# Mutations in a minibinder against segregation and condensation protein B

The target was segregation and condensation protein B from Clostridia.

Target sequence: MEEQQMMAVAEAILFIAGDPVPVRSIAEVLDIDVDTAERLMEKMAEAYASQHRGLQLIRINDAYQLVTRPEYGEYIRRFTGATKEQSLSRACLETLAIIAYNQPVTKADIEQLRGVKCDHAIAVLLEKNLIREVGRLDAPGKPKLYGTTELFLKSFGLSSIDDLPPLKPQQAT

Starting binder: DDYDDESYSHTRTFTIDGQTYTQIVRFRRIKDPGTKAYTNELYRATKNLDTGKTRSFLMRMYVSEDGEVSFSFEREEN

Structure prediction before any mutation:
């Protein structure tokens, strides 16, 4: 199969998937090794980046996804009618930040840091698929451990959790 | 240590993706004398028992007298 045809097949898969597609799955469909599939995807990403198109190909961990380009976000928001009613409350944002930087983390850890109960914030973040259960403690009750999802990475424009910006120590003011 | 501090420490274990971890957790609350402002600190030192790799995390949540919140975060790997 020619490289241009392989790119066309991969593009069709990425378009229909709607979610990040693991590079291993693309490799399996094209009957090529993972390293070759990865090079193919990076070449496609460069091609999208060099053209003035509405889409880009992004990498999230070991997966790829077609998404709209950030510079068109305002137009997309106008079309979709995004509202403040779907934005996260301050409590949810604080809880999400604690999970993102401290994962894996329990509800009790979050509550210790915040000094308030976070059942509702966790429920909202789970419902929005921004966090998930990643494990459980070996302790009475088997408390859940939370971490972020691929949707979190996409929503915040990150390729991996390691791309989280550092938090600077706050000066007492 | 600061006046009016609350703190405790404990050790816990968990398994994620077939790997076993031990973790020391320390909580510390530091109140500013004479105000309602405070800082909550959560420290965790984690060891992956299968690889020997260690990580520590320190997160501080500062709450001002006016209720404004700020975070700082430090991570160390070995």
């Amino acid at each position: 199969m020619e490289e241009q045809q392989m790119m066309a097949v991969a593009e069709a898969i990425l378009f229909i998937a709607g979610d990040p597609v693991p590079v291993r799955s693309i490799a399996e469909v094209l009957d090529i090794d993972v390293d070759t599939a990865e090079r193919l995807m990076e070449k496609m990403a460069e091609a999208y980046a060099s053209q003035h198109r509405g889409l880009q190909l992004i990498r999230i961990n070991d997966a790829y996804q077609l998404v709209t380009r950030p510079e068109y976000g305002e137009y997309i928001r106008r079309f979709t009618g995004a509202t403040k009613e779907q934005s996260l409350s301050r409590a949810c944002l604080e809880t999400l930040a604690i999970i993102a930087y401290n994962q894996p983390v329990t509800k009790a850890d979050i509550e210790q840091l915040r000094g308030v109960k976070c059942d509702h914030a966790i429920a909202v973040l789970l419902e929005k698929n921004l966090i998930r259960e990643v494990g459980r403690l070996d302790a009475p009750g088997k408390p859940k451990l939370y971490g972020t999802t691929e949707l979190f990475l996409k929503s915040f424009g990150l390729s991996s959790i390691d791309d989280l910006p550092p938090l600077k120590p706050q000066q007492a003011t | 240590d600061d006046y009016d501090d609350e703190s405790y420490s404990h050790t816990r274990t968990f398994t994620i993706d077939g790997q076993t971890y031990t973790q020391i957790v320390r909580f510390r609350r530091i109140k500013d004398p004479g105000t309602k402002a405070y800082t909550n600190e959560l420290y965790r030192a984690t060891k992956n028992l299968d690889t020997g790799k260690t990580r520590s995390f320190l997160m501080r949540m500062y709450v001002s007298e006016d209720g404004e919140v700020s975070f700082s975060f430090e991570r160390e790997e070995n």

All structures and binding changes described here were computed, and none was checked by experiment.

## F14V + F73I

This mutant was predicted to bind far worse than the starting design and was dropped. In the binder's first strand, F14 had rested against target P104, L137 and L145, while F73 in the fifth strand lay against target Y101 and L167. No reliable complex emerged. The smaller, branched side chains may have underfilled these hydrophobic patches, though either mutation could have been responsible.

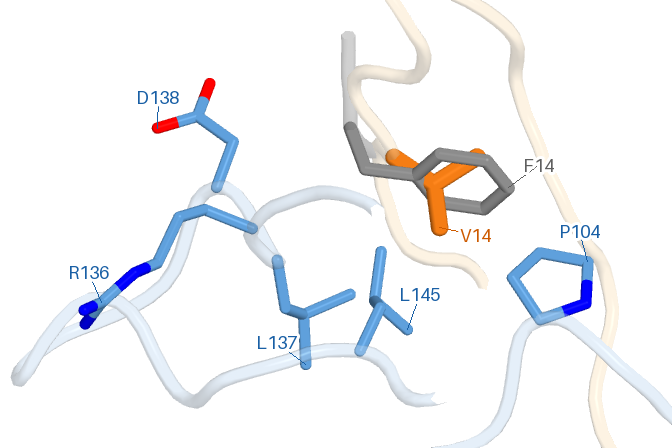
F14V beside target P104, L137 and L145, with the old side chain gray, the new one orange and target residues blue. Each close-up shows one of several predicted models, with close polar atoms joined by dashes; the discussion ignores those that don't recur across predictions.

## Q19V + F27Y

Predicted affinity rose, making this the best design so far. Both mutations lay in the second strand. Position 19 had no lasting target contact with either residue, and Y27 leaned on target Q112 as phenylalanine had, while binder Y8 lost its hold on Q112. These contacts did not explain the gain, although a hydroxyl might suit such polar surroundings.

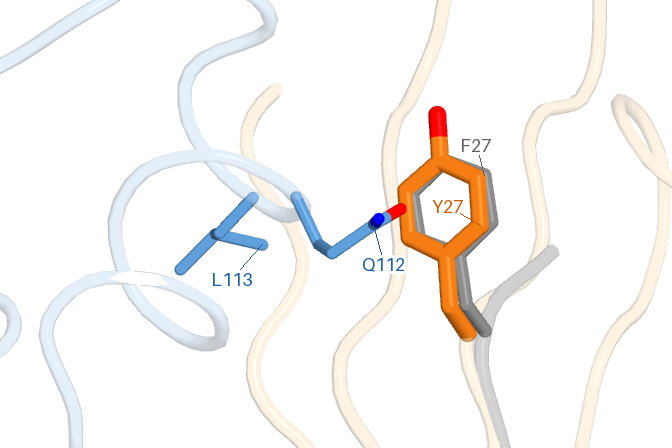
F27Y near target Q112 and L113.

## I16A + V69L

Binding was predicted to weaken sharply, and the pair was discarded. I16 in the first strand had covered target P104, and V69 in the fifth had touched target E94. The mutant could not be placed with confidence. Alanine may have been too short to reach the proline, or leucine may have fitted poorly beside the helix carrying E94.

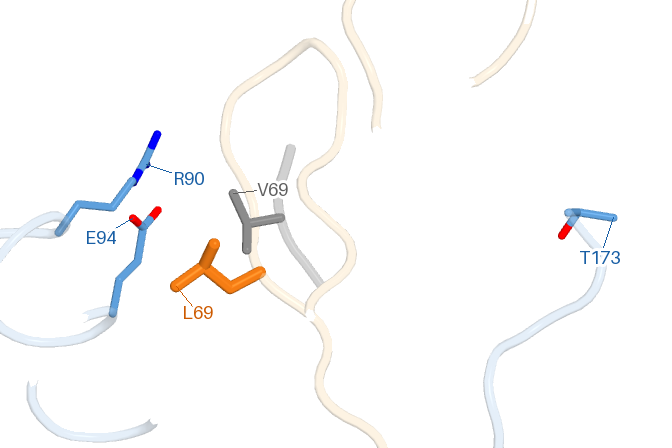
V69L near target R90 and E94.

## T13M + F71L

Predicted binding was essentially unchanged, and neither mutation was kept. Position 13 retained its hydrogen bond to target D138, a link between backbones that need not depend on the side chain. In the fifth strand, F71 had pressed against target E94 and I98, whereas leucine only grazed target A97, L167 and K168. The ring therefore appeared dispensable.

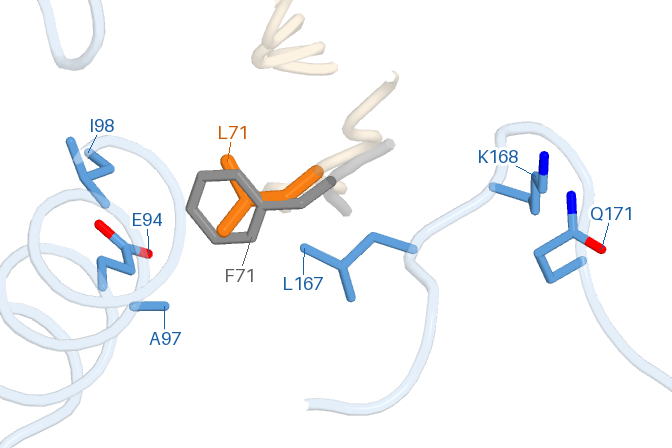
F71L among target E94, A97, I98, L167 and K168.

## F57M + F71H

This mutant was superior by the score and became the best design so far. M57 in the fourth strand merely skimmed target Y101 and N102, much like its predecessor. H71 gave up the contacts with target E94 and I98 and brushed L167, and binder V69 also left E94. Elsewhere, the backbones of binder R28 and E41 gained hydrogen bonds to target Q112, and binder R44 formed a salt bridge with target D109. The benefit may thus have come from a slight reseating of the sheet.

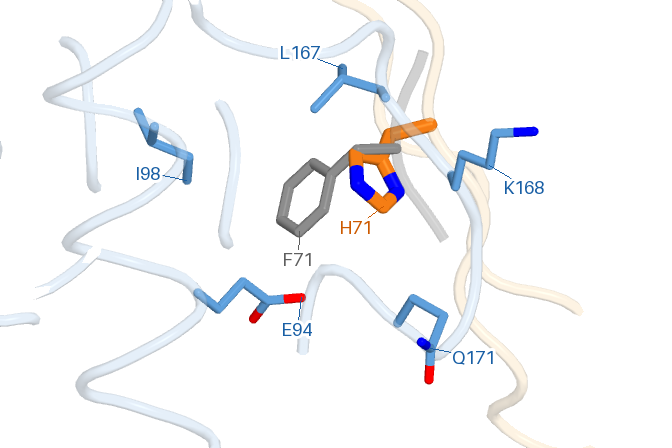
F71H near target E94, I98 and L167.

## L42Y + R44E

Predicted affinity fell steeply with these third-strand mutations, which were set aside. Y42 kept leucine's contacts with target D109 and L113, reached N102 and hydrogen-bonded to D109. E44, however, lost arginine's salt bridge to D109 and its hydrogen bonds to the target backbone at N102 and P104. Binder hydrogen bonds to target Q112 also disappeared. Repulsion between E44 and D109 was a plausible cause, as was crowding by tyrosine.

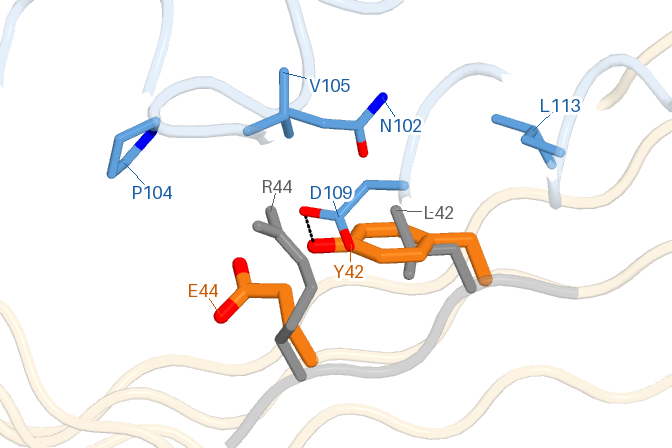
L42Y + R44E near target N102, P104, D109 and L113.

## R44L + H71M

The pair was predicted to strengthen binding and was carried into the new best design so far. L44 surrendered arginine's salt bridge and hydrogen bonds, only lightly meeting target N102 and V105, while M71 exchanged histidine's faint contact with target L167 for packing against A97. Binder L42 and M57 settled onto target N102, and binder M59 onto target Y101. Closer packing seemingly outweighed the lost polar bonds, which included those from binder R28 and E41 to target Q112.

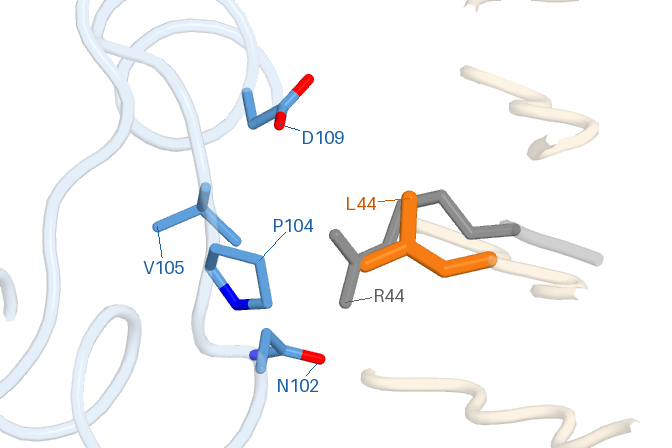
R44L near target N102, P104, V105 and D109.

## R12E + L42M

This mutant was markedly inferior by the score and went no further. R12 in the first strand had formed a salt bridge with target D109 and lain against L137, while L42 had covered target N102, D109 and L113. No dependable binding position was found. Charge reversal beside D109 was a likely cause, though the loss of leucine's branched shape could also have mattered.

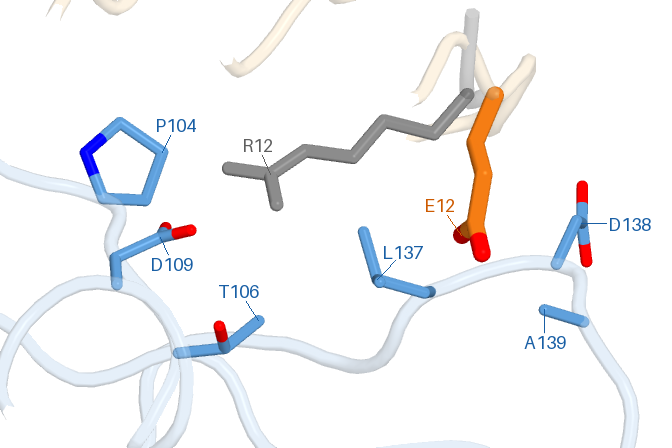
R12E laid onto the earlier design's pose, near target D109 and L137.

## Y27S + S72L

Much weaker binding was predicted, so both positions stayed as they were. By this stage, Y27 was hydrogen-bonded to target D109 and packed against both D109 and Q112. Serine kept only the Q112 contact, suggesting that its hydroxyl lacked the necessary reach. L72 in the fifth strand still touched target P169, but binder L42 and M59 slipped off target N102 and Y101, respectively.

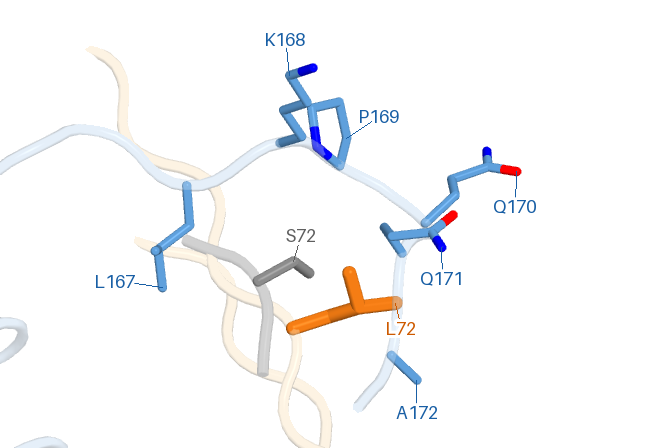
S72L beside target K168, P169 and Q170.

## R12K + S72H

Predicted affinity dropped heavily, and the mutant was abandoned. R12 had engaged target D109 and L137, and S72 had sat against target P169, but the new complex was too uncertain to interpret. Lysine preserved the charge while lacking arginine's broad, flat hydrogen-bonding group, which may have mattered. Alternatively, histidine, like leucine before it, may have been too bulky at position 72.

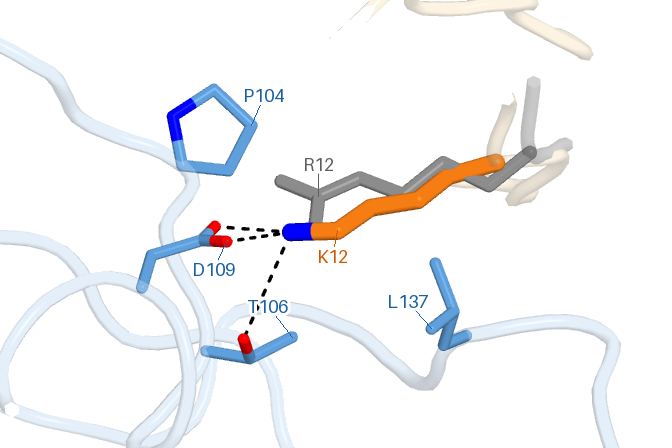
R12K near target D109 and L137.

## I16G + R55L

These mutations were predicted to weaken binding greatly and were not retained. I16 had lain on target P104, whereas R55 in the fourth strand had only a glancing contact with target Q103. The mutant had no trustworthy placement. Glycine removed the hydrophobic side chain and could also have loosened the strand, a reading consistent with the earlier alanine mutant.

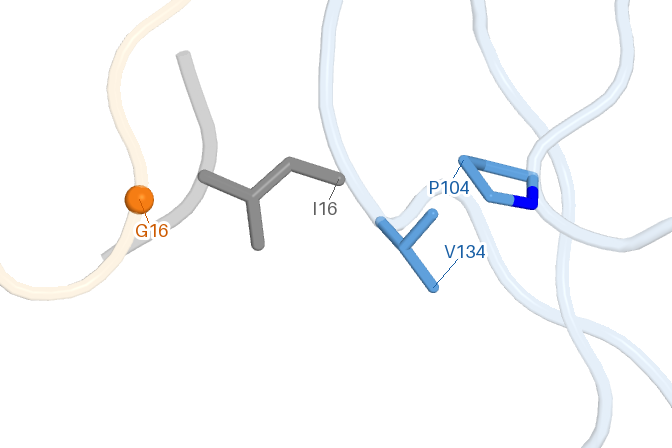
I16G laid onto the earlier design's pose, near target P104 and V134.

## L42R + M61V

By the score, this mutant was far inferior, leaving the best design so far in place. R42 gained a salt bridge with target D109 and a hydrogen bond to N102. In the fourth strand, valine kept only L113 of the target residues E94, L113 and R114 that M61 had spanned. Binder M59 lost target Y101 and L113, and binder Y27 lost its hydrogen bond to D109. New polar bonds, including one between binder E68 and target R90, apparently could not repay these losses.

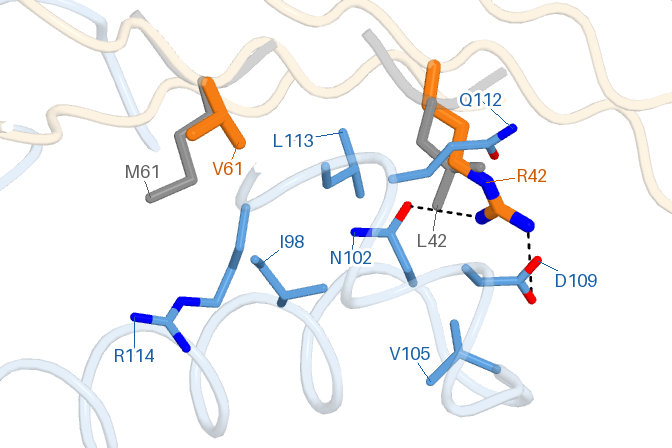
L42R + M61V near target N102, D109, L113 and R114.

## E41L + L44Y

The mutant was predicted to bind much worse and was rejected. Position 41 in the third strand hardly met the target before or after. Y44 made more contact than leucine, lying against target N102, V105 and D109 and hydrogen-bonding to D109. Meanwhile, binder L42 lost N102 and D109, and binder N40 lost its hydrogen bond to the backbone of target Q112. The rigid ring may have gained its contacts by displacing its neighbors.

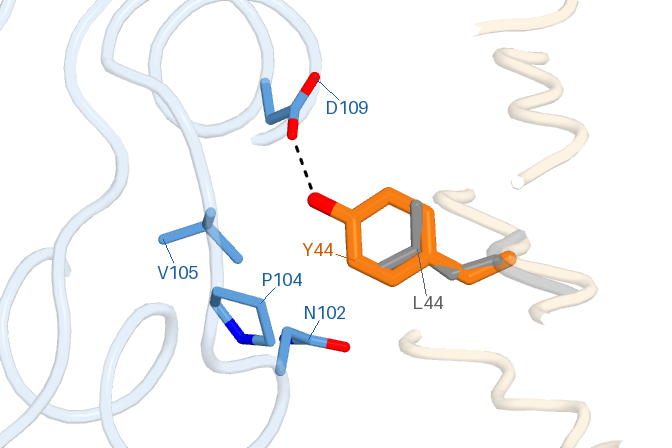
L44Y near target N102, V105 and D109.

## M59L + Y62A

A large fall in affinity was predicted for this fourth-strand pair, and it was not adopted. M59 had fitted among target I98, Y101 and L113, while Y62 had only brushed target Q170. No credible complex was obtained. Branched leucine may have fitted less well than flexible methionine, or removing the tyrosine may have unsettled the binder's fold.

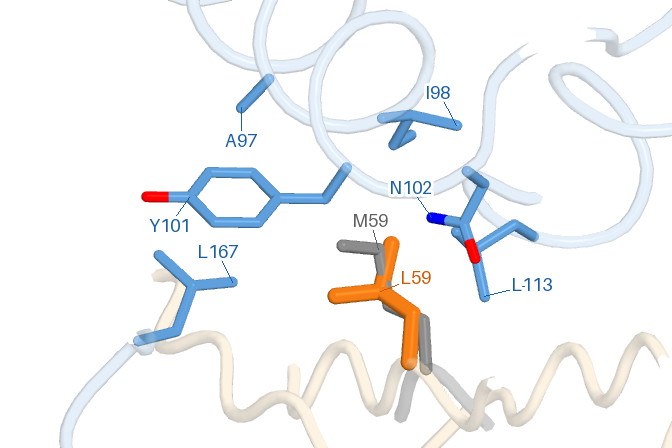
M59L among target I98, Y101 and L113.

## F14Y + M57F

Predicted affinity held about level, and the best design so far was left unaltered. Y14 preserved the contacts with target P104, L137 and L145, and F57 met target N102 as methionine had. Added contacts from binder I16 to target V134, and from binder R28 and N40 to target Q112, brought no clear benefit. Together with the valine mutant, this suggested a preference for an aromatic ring at position 14.

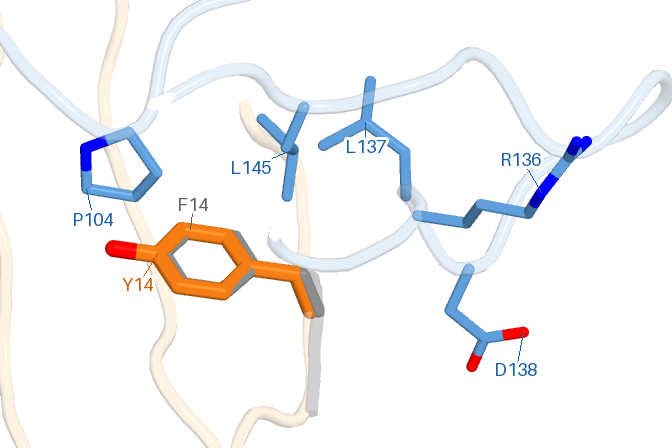
F14Y beside target P104, L137 and L145.

## M57L + M61Y

This mutant was predicted to bind about equally well and was not taken forward. L57 maintained the contact with target N102. Y61 spanned target E94, L113 and R114 like methionine and added a hydrogen bond to E94, but binder M71 came off target A97. Gain and loss may have cancelled.

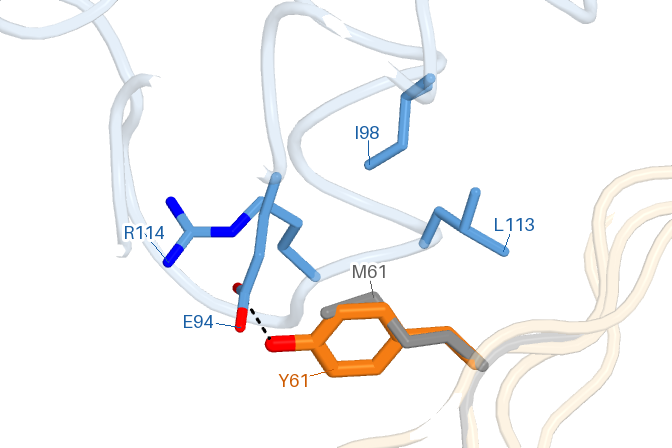
M61Y near target E94, L113 and R114.

## What the target wants from a binder

The best design overall carried Q19V + F27Y + R44L + F57M + F71M. It had a confidently modelled interface and was predicted to bind far better than the starting design.

Final binder: DDYDDESYSHTRTFTIDGVTYTQIVRYRRIKDPGTKAYTNELYLATKNLDTGKTRSMLMRMYVSEDGEVSMSFEREEN

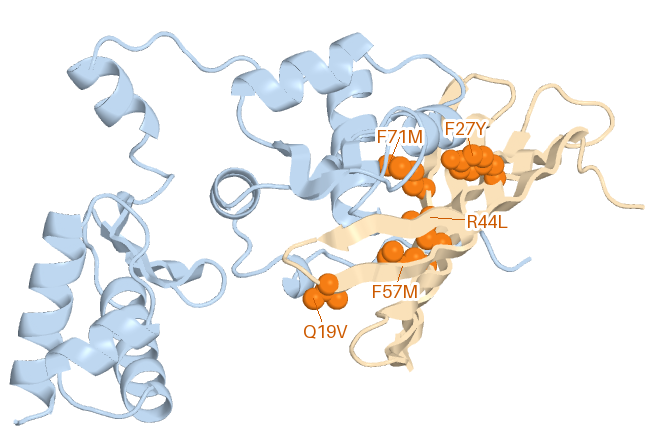
The final complex, with the target pale blue, the binder pale orange and side chains that differ from the start as orange spheres.

Because mutations came in pairs, preferences at single positions remained inferences. Along the binder's first strand, the predictions favored arginine at 12 against target D109, a backbone hydrogen bond from 13 to target D138, an aromatic ring at 14 over target P104, L137 and L145, and isoleucine at 16 on P104.

Against the target's helices, they favored tyrosine at binder position 27 reaching D109 and Q112, N40 bonding to the backbone at Q112 and L113, and leucine at 42 and 44. Methionine suited position 59 among target I98, Y101 and L113, and position 71 against A97. Position 61 seemed to need the reach of methionine or tyrosine, whereas 57 accepted several hydrophobic residues. Binder S72 and F73 completed the interface at target P169, Y101 and L167.

The predictions argued against shrinking binder residues 14, 16, 27 or 61, enlarging 72, or placing acidic side chains near target D109. Extra hydrogen bonds and salt bridges were also disfavored when they came at the expense of neighboring packing.